The target was a DUF3558 domain-containing protein from Amycolatopsis acidicola.

Target sequence: MTKFKYFGLVPIAIISSLGITACSNENSGSPNPIGHSSAAPVPTASNGGQVDWLGSVAACGLLTSQELAVMRVESSGKDQDTAASGATSGCHWDGTAANGAASALSVAVRAGQGIDAVDANGGQLSNGEVNHRPAAQVVDNPSATCMISLAVGPAARVDVTYLIIGATDATEACATDSQIADIVEPKLPEYEG

Starting minibinder sequence: NLEDILEDILSKLPESTRKRFKDKVQELRYKYKKVFKNFGLDDSSQIELLIKYIKYVYNKLQN

Predicted starting complex, target first:
Amino acid sequence: MTKFKYFGLVPIAIISSLGITACSNENSGSPNPIGHSSAAPVPTASNGGQVDWLGSVAACGLLTSQELAVMRVESSGKDQDTAASGATSGCHWDGTAANGAASALSVAVRAGQGIDAVDANGGQLSNGEVNHRPAAQVVDNPSATCMISLAVGPAARVDVTYLIIGATDATEACATDSQIADIVEPKLPEYEG
Amino acid sequence: NLEDILEDILSKLPESTRKRFKDKVQELRYKYKKVFKNFGLDDSSQIELLIKYIKYVYNKLQN
Repeated sequence: MTKFKYFGLVPIAIISSLGITACSNENSGSPNPIGHSSAAPVPTASNGGQVDWLGSVAACGLLTSQELAVMRVESSGKDQDTAASGATSGCHWDGTAANGAASALSVAVRAGQGIDAVDANGGQLSNGEVNHRPAAQVVDNPSATCMISLAVGPAARVDVTYLIIGATDATEACATDSQIADIVEPKLPEYEG
Repeated sequence: NLEDILEDILSKLPESTRKRFKDKVQELRYKYKKVFKNFGLDDSSQIELLIKYIKYVYNKLQN
């Protein structure tokens, strides 16, 4: 059952209120405060939690063995070397679809690539939400692959990607991927767009 | 060890099906470029997953 409520429609409105900031640019470039005052440092803003989480999270820790077992995904994940992919952390698990076909799950944490940077790469891209968090979905029917990208902030995301080897379309993969995205989403920092 | 697996499978295929197998494998390697980009997989995990697809193709050609 898919919770990614979508009608193949347009991007969502993550918008808007941010335009305000754009107009004032008066951050100015004023530069380097040569003297930091002896006063207390500027408090780290609400975004500090996202930055800390993005720098410390292990993708393999985002799903427990019990959560994985519900989707017939093996409990041991393989921590990924992310140097070539640009992810901050990645994990890969082997799985089995309901009909016994081999499947695979990957989770990638991307501290420098928000959902606006999702590349459909020949698949069908759509935008929506998971539990009111902005998200993007890429459906690639020929490879029976489905990716759901969850925004962590305007410049960061978590990708949940699931595929079924030998399936003729991505319908089942997307159903499973949506269930996994629903499990992952509450573990992410509150979205601040 | 991908090349060893491909050689083993080719040696087990009738000569008349070897070209189809090679063509299907090449198609899979091209298709997997896109999947690996979205997956964030490292090299060893990419190879392991590709081997699963290759074995799937081999089994389909047996049937």

All structures and effects on binding were predicted computationally, not measured.

## Variant 1: K31D/G40V/Y53H

Binder K31 rested against target P142, G40 only grazed the target, and Y53 lay on target L163 and I165. Compared with the starting design, the variant showed a large predicted gain in affinity and became the baseline. V40 packed against target S85, A87 and A108 and made a backbone hydrogen bond to S106. Binder D31 made no steady contact and H53 kept only target I165, so filling the space beside the glycine was the likeliest benefit, though it was not tested alone.

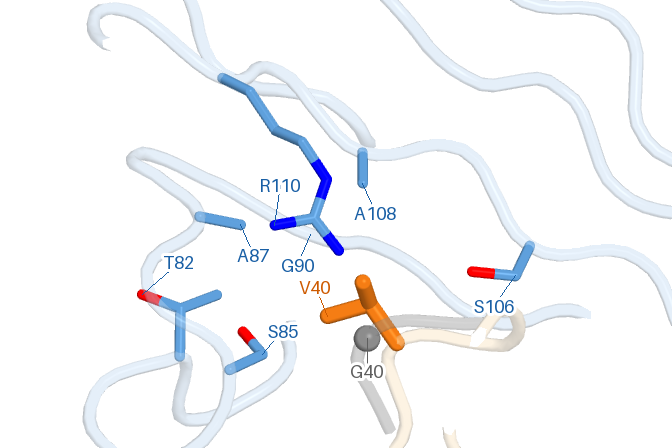
G40V near target S85, A87, S106 and A108, with the old residue gray, the new orange and the target blue. Here and below, any dashes link polar atoms that lie close in one sampled model; only those that persist from model to model count as bonds in the text.

## Variant 2: K37L/K52Y/Y56W

Binder K37 touched target N121, K52 formed a salt bridge with target D94, and Y56 covered target I165 and G166. Predicted recognition of the target was much poorer than in the baseline. The new side chains kept similar packing, but the salt bridge disappeared and binder D42 released target D81. Tyrosine cannot replace lysine's charge, which may explain part of the loss.

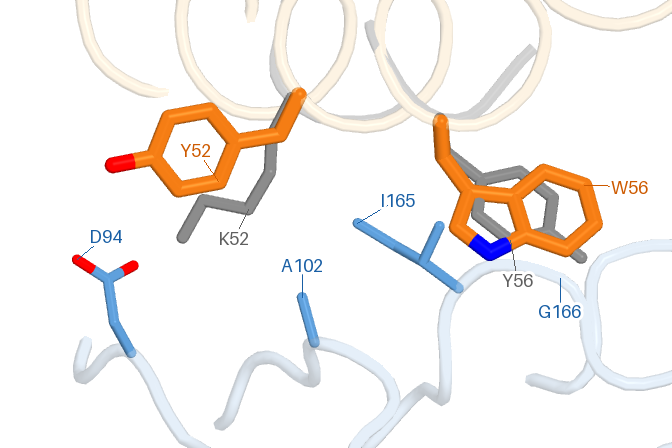
K52Y/Y56W near target D94, I165 and G166.

## Variant 3: Y32T/D42H/Y56E

Binder Y32 and Y56 lay against target L163, I165 and G166, while loop residue D42 hydrogen-bonded to target Q80 and D81. Binding was expected to be far weaker than the baseline's. No reliable complex emerged. Histidine may mimic aspartate's hydrogen bonding poorly, and removing both tyrosines probably uncovered nonpolar target surface.

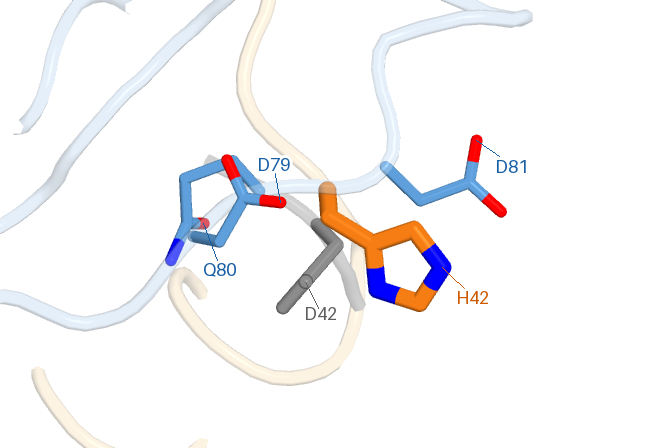
D42H, overlaid on the baseline pose, near target D79, Q80 and D81.

## Variant 4: N38V/F39Q/K52N

Binder N38 hydrogen-bonded to target N121, F39 lay across the target's strands around S106, T161 and L163, and K52 paired with target D94. Relative to the baseline, this binder showed a large loss of predicted affinity. Its placement was uncertain, but the changes plausibly sacrificed a hydrogen bond, a hydrophobic anchor and a charge pair together.

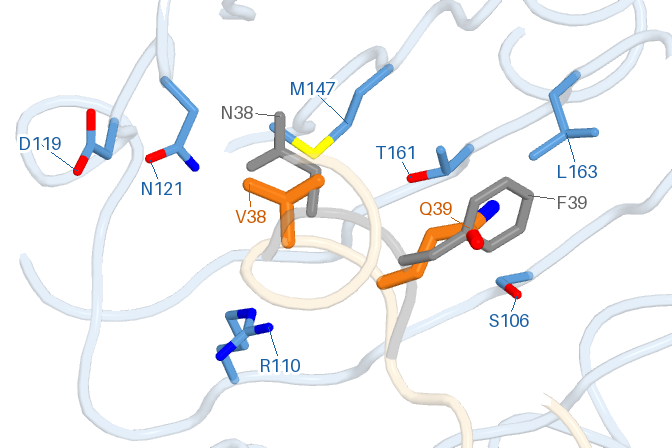
N38V/F39Q near target S106, N121, M147, T161 and L163.

## Variant 5: D42M/K52N/H53Y

Binder D42 engaged the backbone of target D81, while K52 and H53 flanked target I165, with the lysine also reaching target D94. Modelled recognition fell far below the baseline's, and no binding mode was resolved. H53Y merely restored the starting residue, making the loss of two charged side chains the likelier cause.

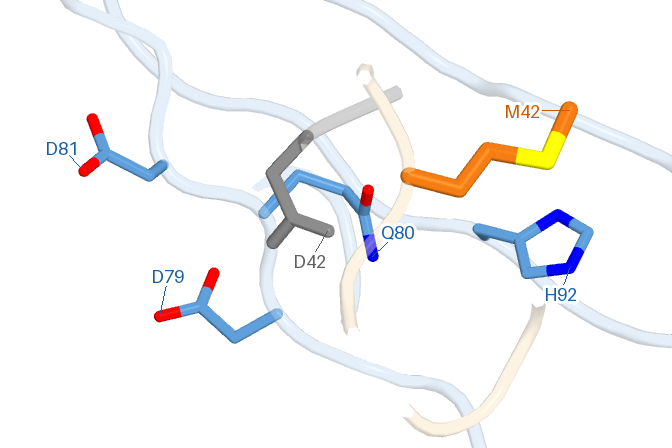
D42M, superimposed on the baseline pose, near target Q80, D81 and H92.

## Variant 6: K34E/L41I/H53F

Binder K34 skimmed target N121 and D140, L41 leaned on target H92, and H53 touched target I165. Expected binding was much weaker than the baseline's. The binder could not be placed reliably, so contacts offered no explanation, although E34 might repel target D140.

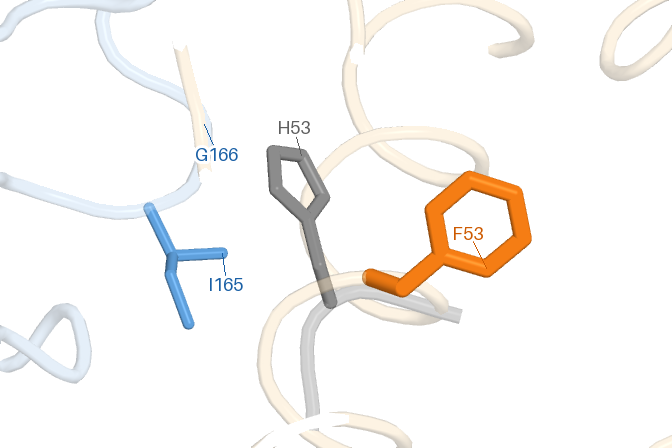
H53F, laid onto the baseline pose, near target I165 and G166.

## Variant 7: F39Y/S45W/E48F

Binder F39 sat on the target's strands, while in helix 3, S45 hydrogen-bonded to target Q80 and E48 paired with target K78. Against the baseline, the variant showed a steep drop in computed affinity. Its orientation remained uncertain. Bulky rings probably suited the two polar sites poorly, and tyrosine's hydroxyl may have been costly to bury.

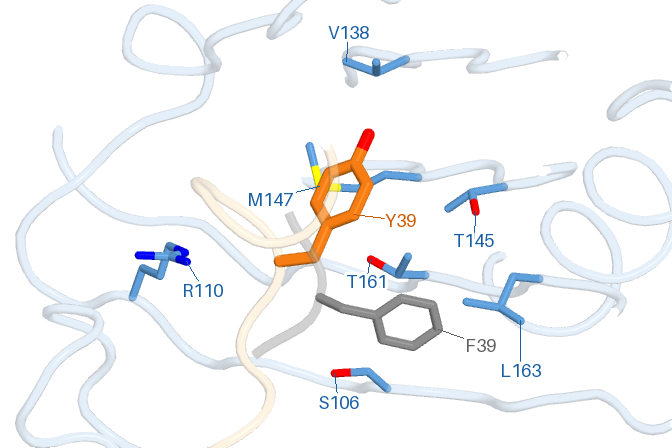
F39Y near target S106, T145, M147, T161 and L163.

## Variant 8: F39V/K52N/Y56Q

Binder F39 covered target T161 and L163, K52 paired with target D94, and Y56 rested on target I165 and G166. Predicted recognition was far poorer than in the baseline, with no dependable structure for the complex. Valine may have been too short to reach the strands, while the two amides supplied neither charge nor aromatic surface.

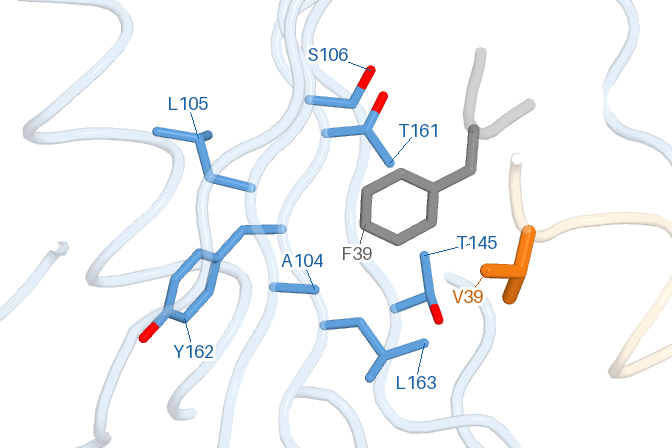
F39V, overlaid on the baseline pose, near target A104, S106, T161 and L163.

## Variant 9: K34H/K37R/F39L

Binder K37 touched target N121, K34 brushed it, and F39 spread across the target's strands. Binding was expected to be about on par with that of the baseline, which was retained. R37 gained a salt bridge to target D140 and a hydrogen bond to the N121 backbone, while binder H34 stayed marginal. Binder L39 covered less surface but kept target S106, T161 and L163. Gains and losses may have cancelled, and an aromatic ring appeared dispensable here.

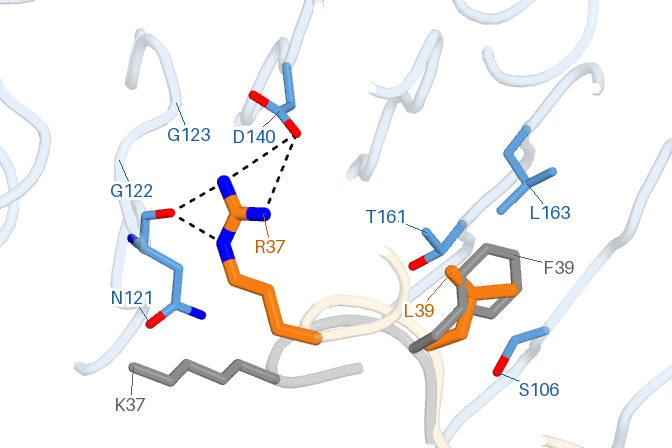
K37R/F39L near target N121, D140, T161 and L163.

## Variant 10: F39T/V40Y/Y56H

Binder F39 packed broadly on the strands, V40 nestled among target S85, A87 and A108, and Y56 met target I165 and G166. Compared with the baseline, this binder showed a large predicted loss of affinity. T39 packed only against target T161, with a backbone hydrogen bond to S106. Binder Y40 left the two alanines for target R110, R157 and D159, while binder H56 kept its partners. Reduced hydrophobic packing by the loop was the likely cost.

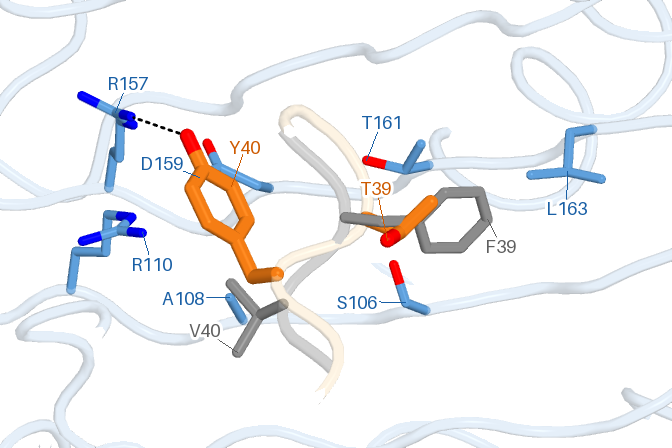
F39T/V40Y near target S106, R110, R157, D159 and T161.

## Variant 11: Y32F/V40F/L49F

Binder Y32 touched target L163, V40 lay by target A87 and A108, and L49 met target A104 and I165. Computed recognition was much poorer than in the baseline. F32 lost target L163, whereas F40 and F49 touched more of the target, including Q80 and H92 respectively. However, the backbone hydrogen bond from position 40 to target S106 vanished, suggesting that the extra bulk disturbed the fit.

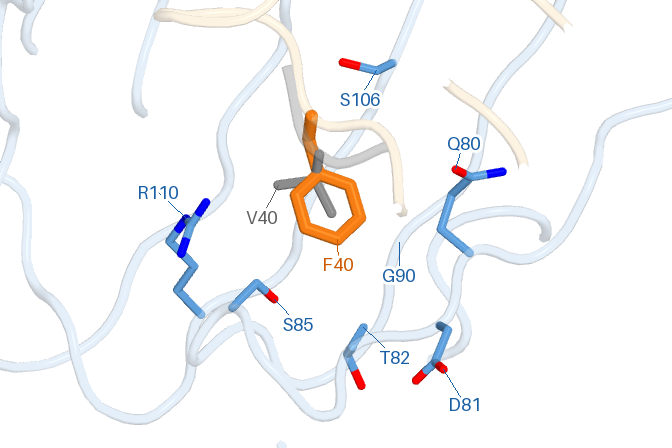
V40F near target Q80, T82, S85, G90 and S106.

## Variant 12: V35N/K37T/E48W

Binder V35 grazed target S143, T145 and L163, while binder K37 touched target N121 and E48 paired with target K78. Binding was expected to be far weaker than the baseline's. N35 hydrogen-bonded to target S143 and the T37 backbone to target R110, but W48 found no stable partner. Losing the salt bridge and binder D42's bond to target D81 may have outweighed these additions.

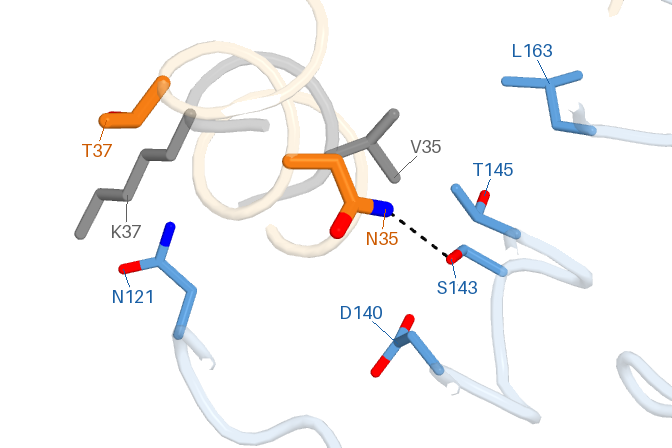
V35N/K37T near target N121, D140, S143 and T145.

## Variant 13: K34N/F39Y/E48Y

Binder K34 lay loosely by target N121 and D140, F39 covered the strands, and E48 paired with target K78. Relative to the baseline, the variant showed a large loss of modelled affinity. Neither N34 nor Y48 held a contact, and Y39 lost target L105, T145 and Y162. The missing charge pair and a poorly accommodated hydroxyl could both have contributed.

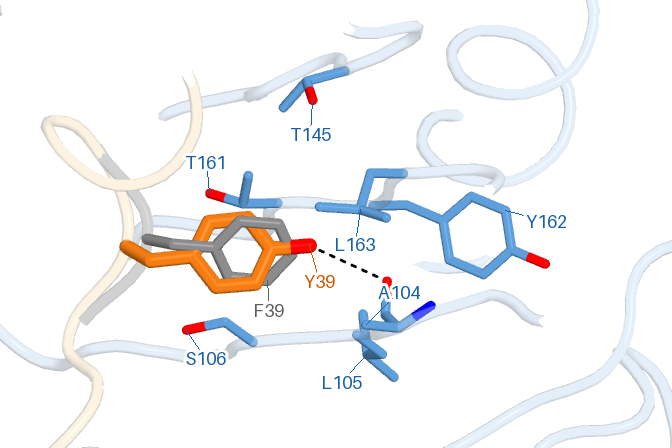
F39Y near target A104, S106, T161 and L163.

## Variant 14: F39M/S45T/V57I

Binder F39 occupied the strand surface, S45 hydrogen-bonded to target Q80, and V57 had no steady target contact. Predicted recognition improved over the baseline, and all three changes were carried forward. M39 packed against target T161 and L163, T45 kept its hydrogen bond and added target H92, and I57 remained uninvolved. Binder V35 gained target D140 and T145, and binder L49 gained target H92, although V40 lost its bond to target S106. Flexible methionine and threonine's extra methyl may have let the helices settle closer.

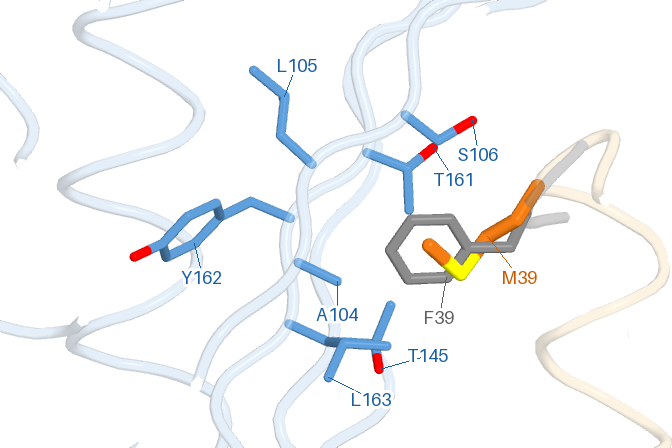
F39M near target S106, T145, T161 and L163.

## Variant 15: R20E/K34R/L49I

Binder R20 had no stable target partner, K34 brushed target N121, and L49 lay on target H92 and A104. Binding was expected to be stronger than the baseline's, and this variant replaced it. R34 formed a salt bridge with target D140 and a hydrogen bond to the N121 backbone. Binder I49 added target L163 and E20 stayed out of contact, while the loop lost some packing on target S85 and D81. Arginine's reach and isoleucine's shape were both plausible contributors.

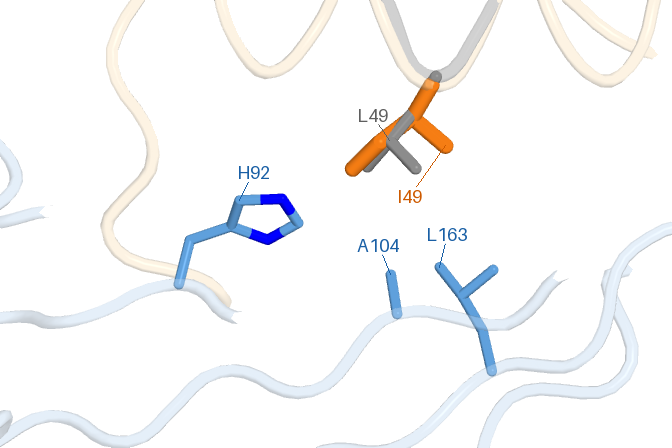
L49I near target H92, A104 and L163.

## Variant 16: I5Y/Y32F/V35P

Binder I5 lay outside the interface, Y32 touched target S143, and V35 met target D140, S143 and T145. Compared with the baseline, this binder showed a predicted loss of affinity. Y5 made no steady contact and F32 kept its partner, but P35 lost target D140 and binder R34 lost its hydrogen bond to target N121. Despite some new packing nearby, proline probably distorted helix 2.

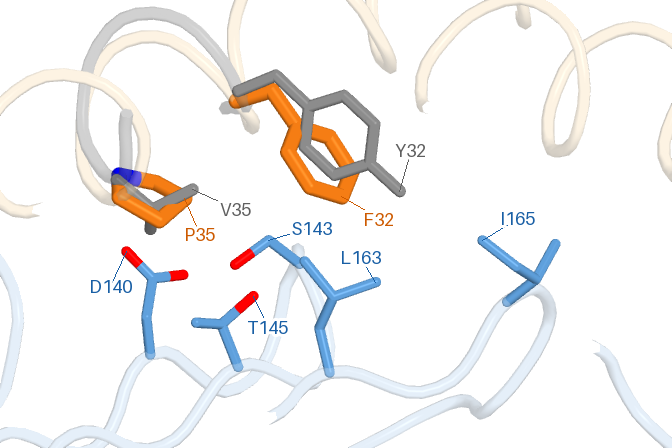
Y32F/V35P near target D140, S143 and T145.

## Variant 17: K37Q/N38W/V40M

Binder K37 touched target N121, and N38 hydrogen-bonded to target R110, D119 and N121. Binder V40 fitted among target T82, A87, G90 and A108. Modelled recognition was poorer than in the baseline. Q37 hydrogen-bonded to target N121, W38 gained packing but kept only its bond to target D119, and M40 shifted toward target S85 and R110. Binder R34 also lost its hydrogen bond, suggesting that bulk disrupted a close polar network.

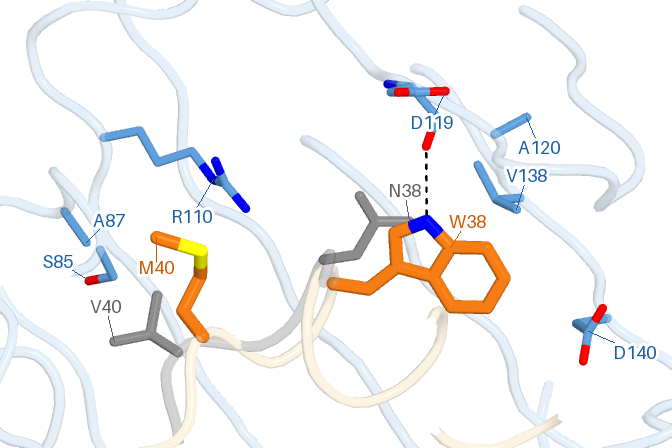
N38W/V40M near target S85, A87, R110, D119 and D140.

## Final design

Variant 15 was the best design, combining K31D/G40V/Y53H, F39M/S45T/V57I and R20E/K34R/L49I. Its interface was confidently modelled, and its predicted binding was far stronger than the starting design's.

Final sequence: NLEDILEDILSKLPESTRKEFKDKVQELRYDYKRVFKNMVLDDSTQIEILIKHIKYIYNKLQN

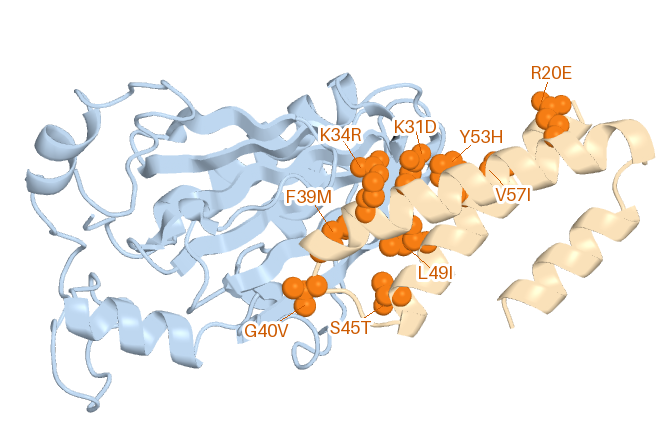
The final complex, with the target pale blue, the binder pale orange and changed side chains as orange spheres.

Because changes came in groups, individual preferences remained inferences. The predictions favored a hydrophobic binder loop against the target's strands: methionine at 39, with phenylalanine or leucine tolerated, compact valine at 40, and leucine at 41 against target H92. In helix 2, they favored R34 paired with target D140, a small nonpolar V35, and N38 bonded to target D119 and N121. Beyond the loop's hydrophobic residues, they favored binder D42 and T45 at target Q80 and D81, aliphatic binder I49 by target L163, K52 paired with target D94, and H53 and Y56 over target I165.

The predictions disfavored variants with polar or short branched residues at binder position 39, larger residues at 40, proline at 35, or replacements for N38, D42, K52 or Y56. Aromatic residues at 48 also accompanied predicted losses, although E48's salt bridge was not among the final contacts.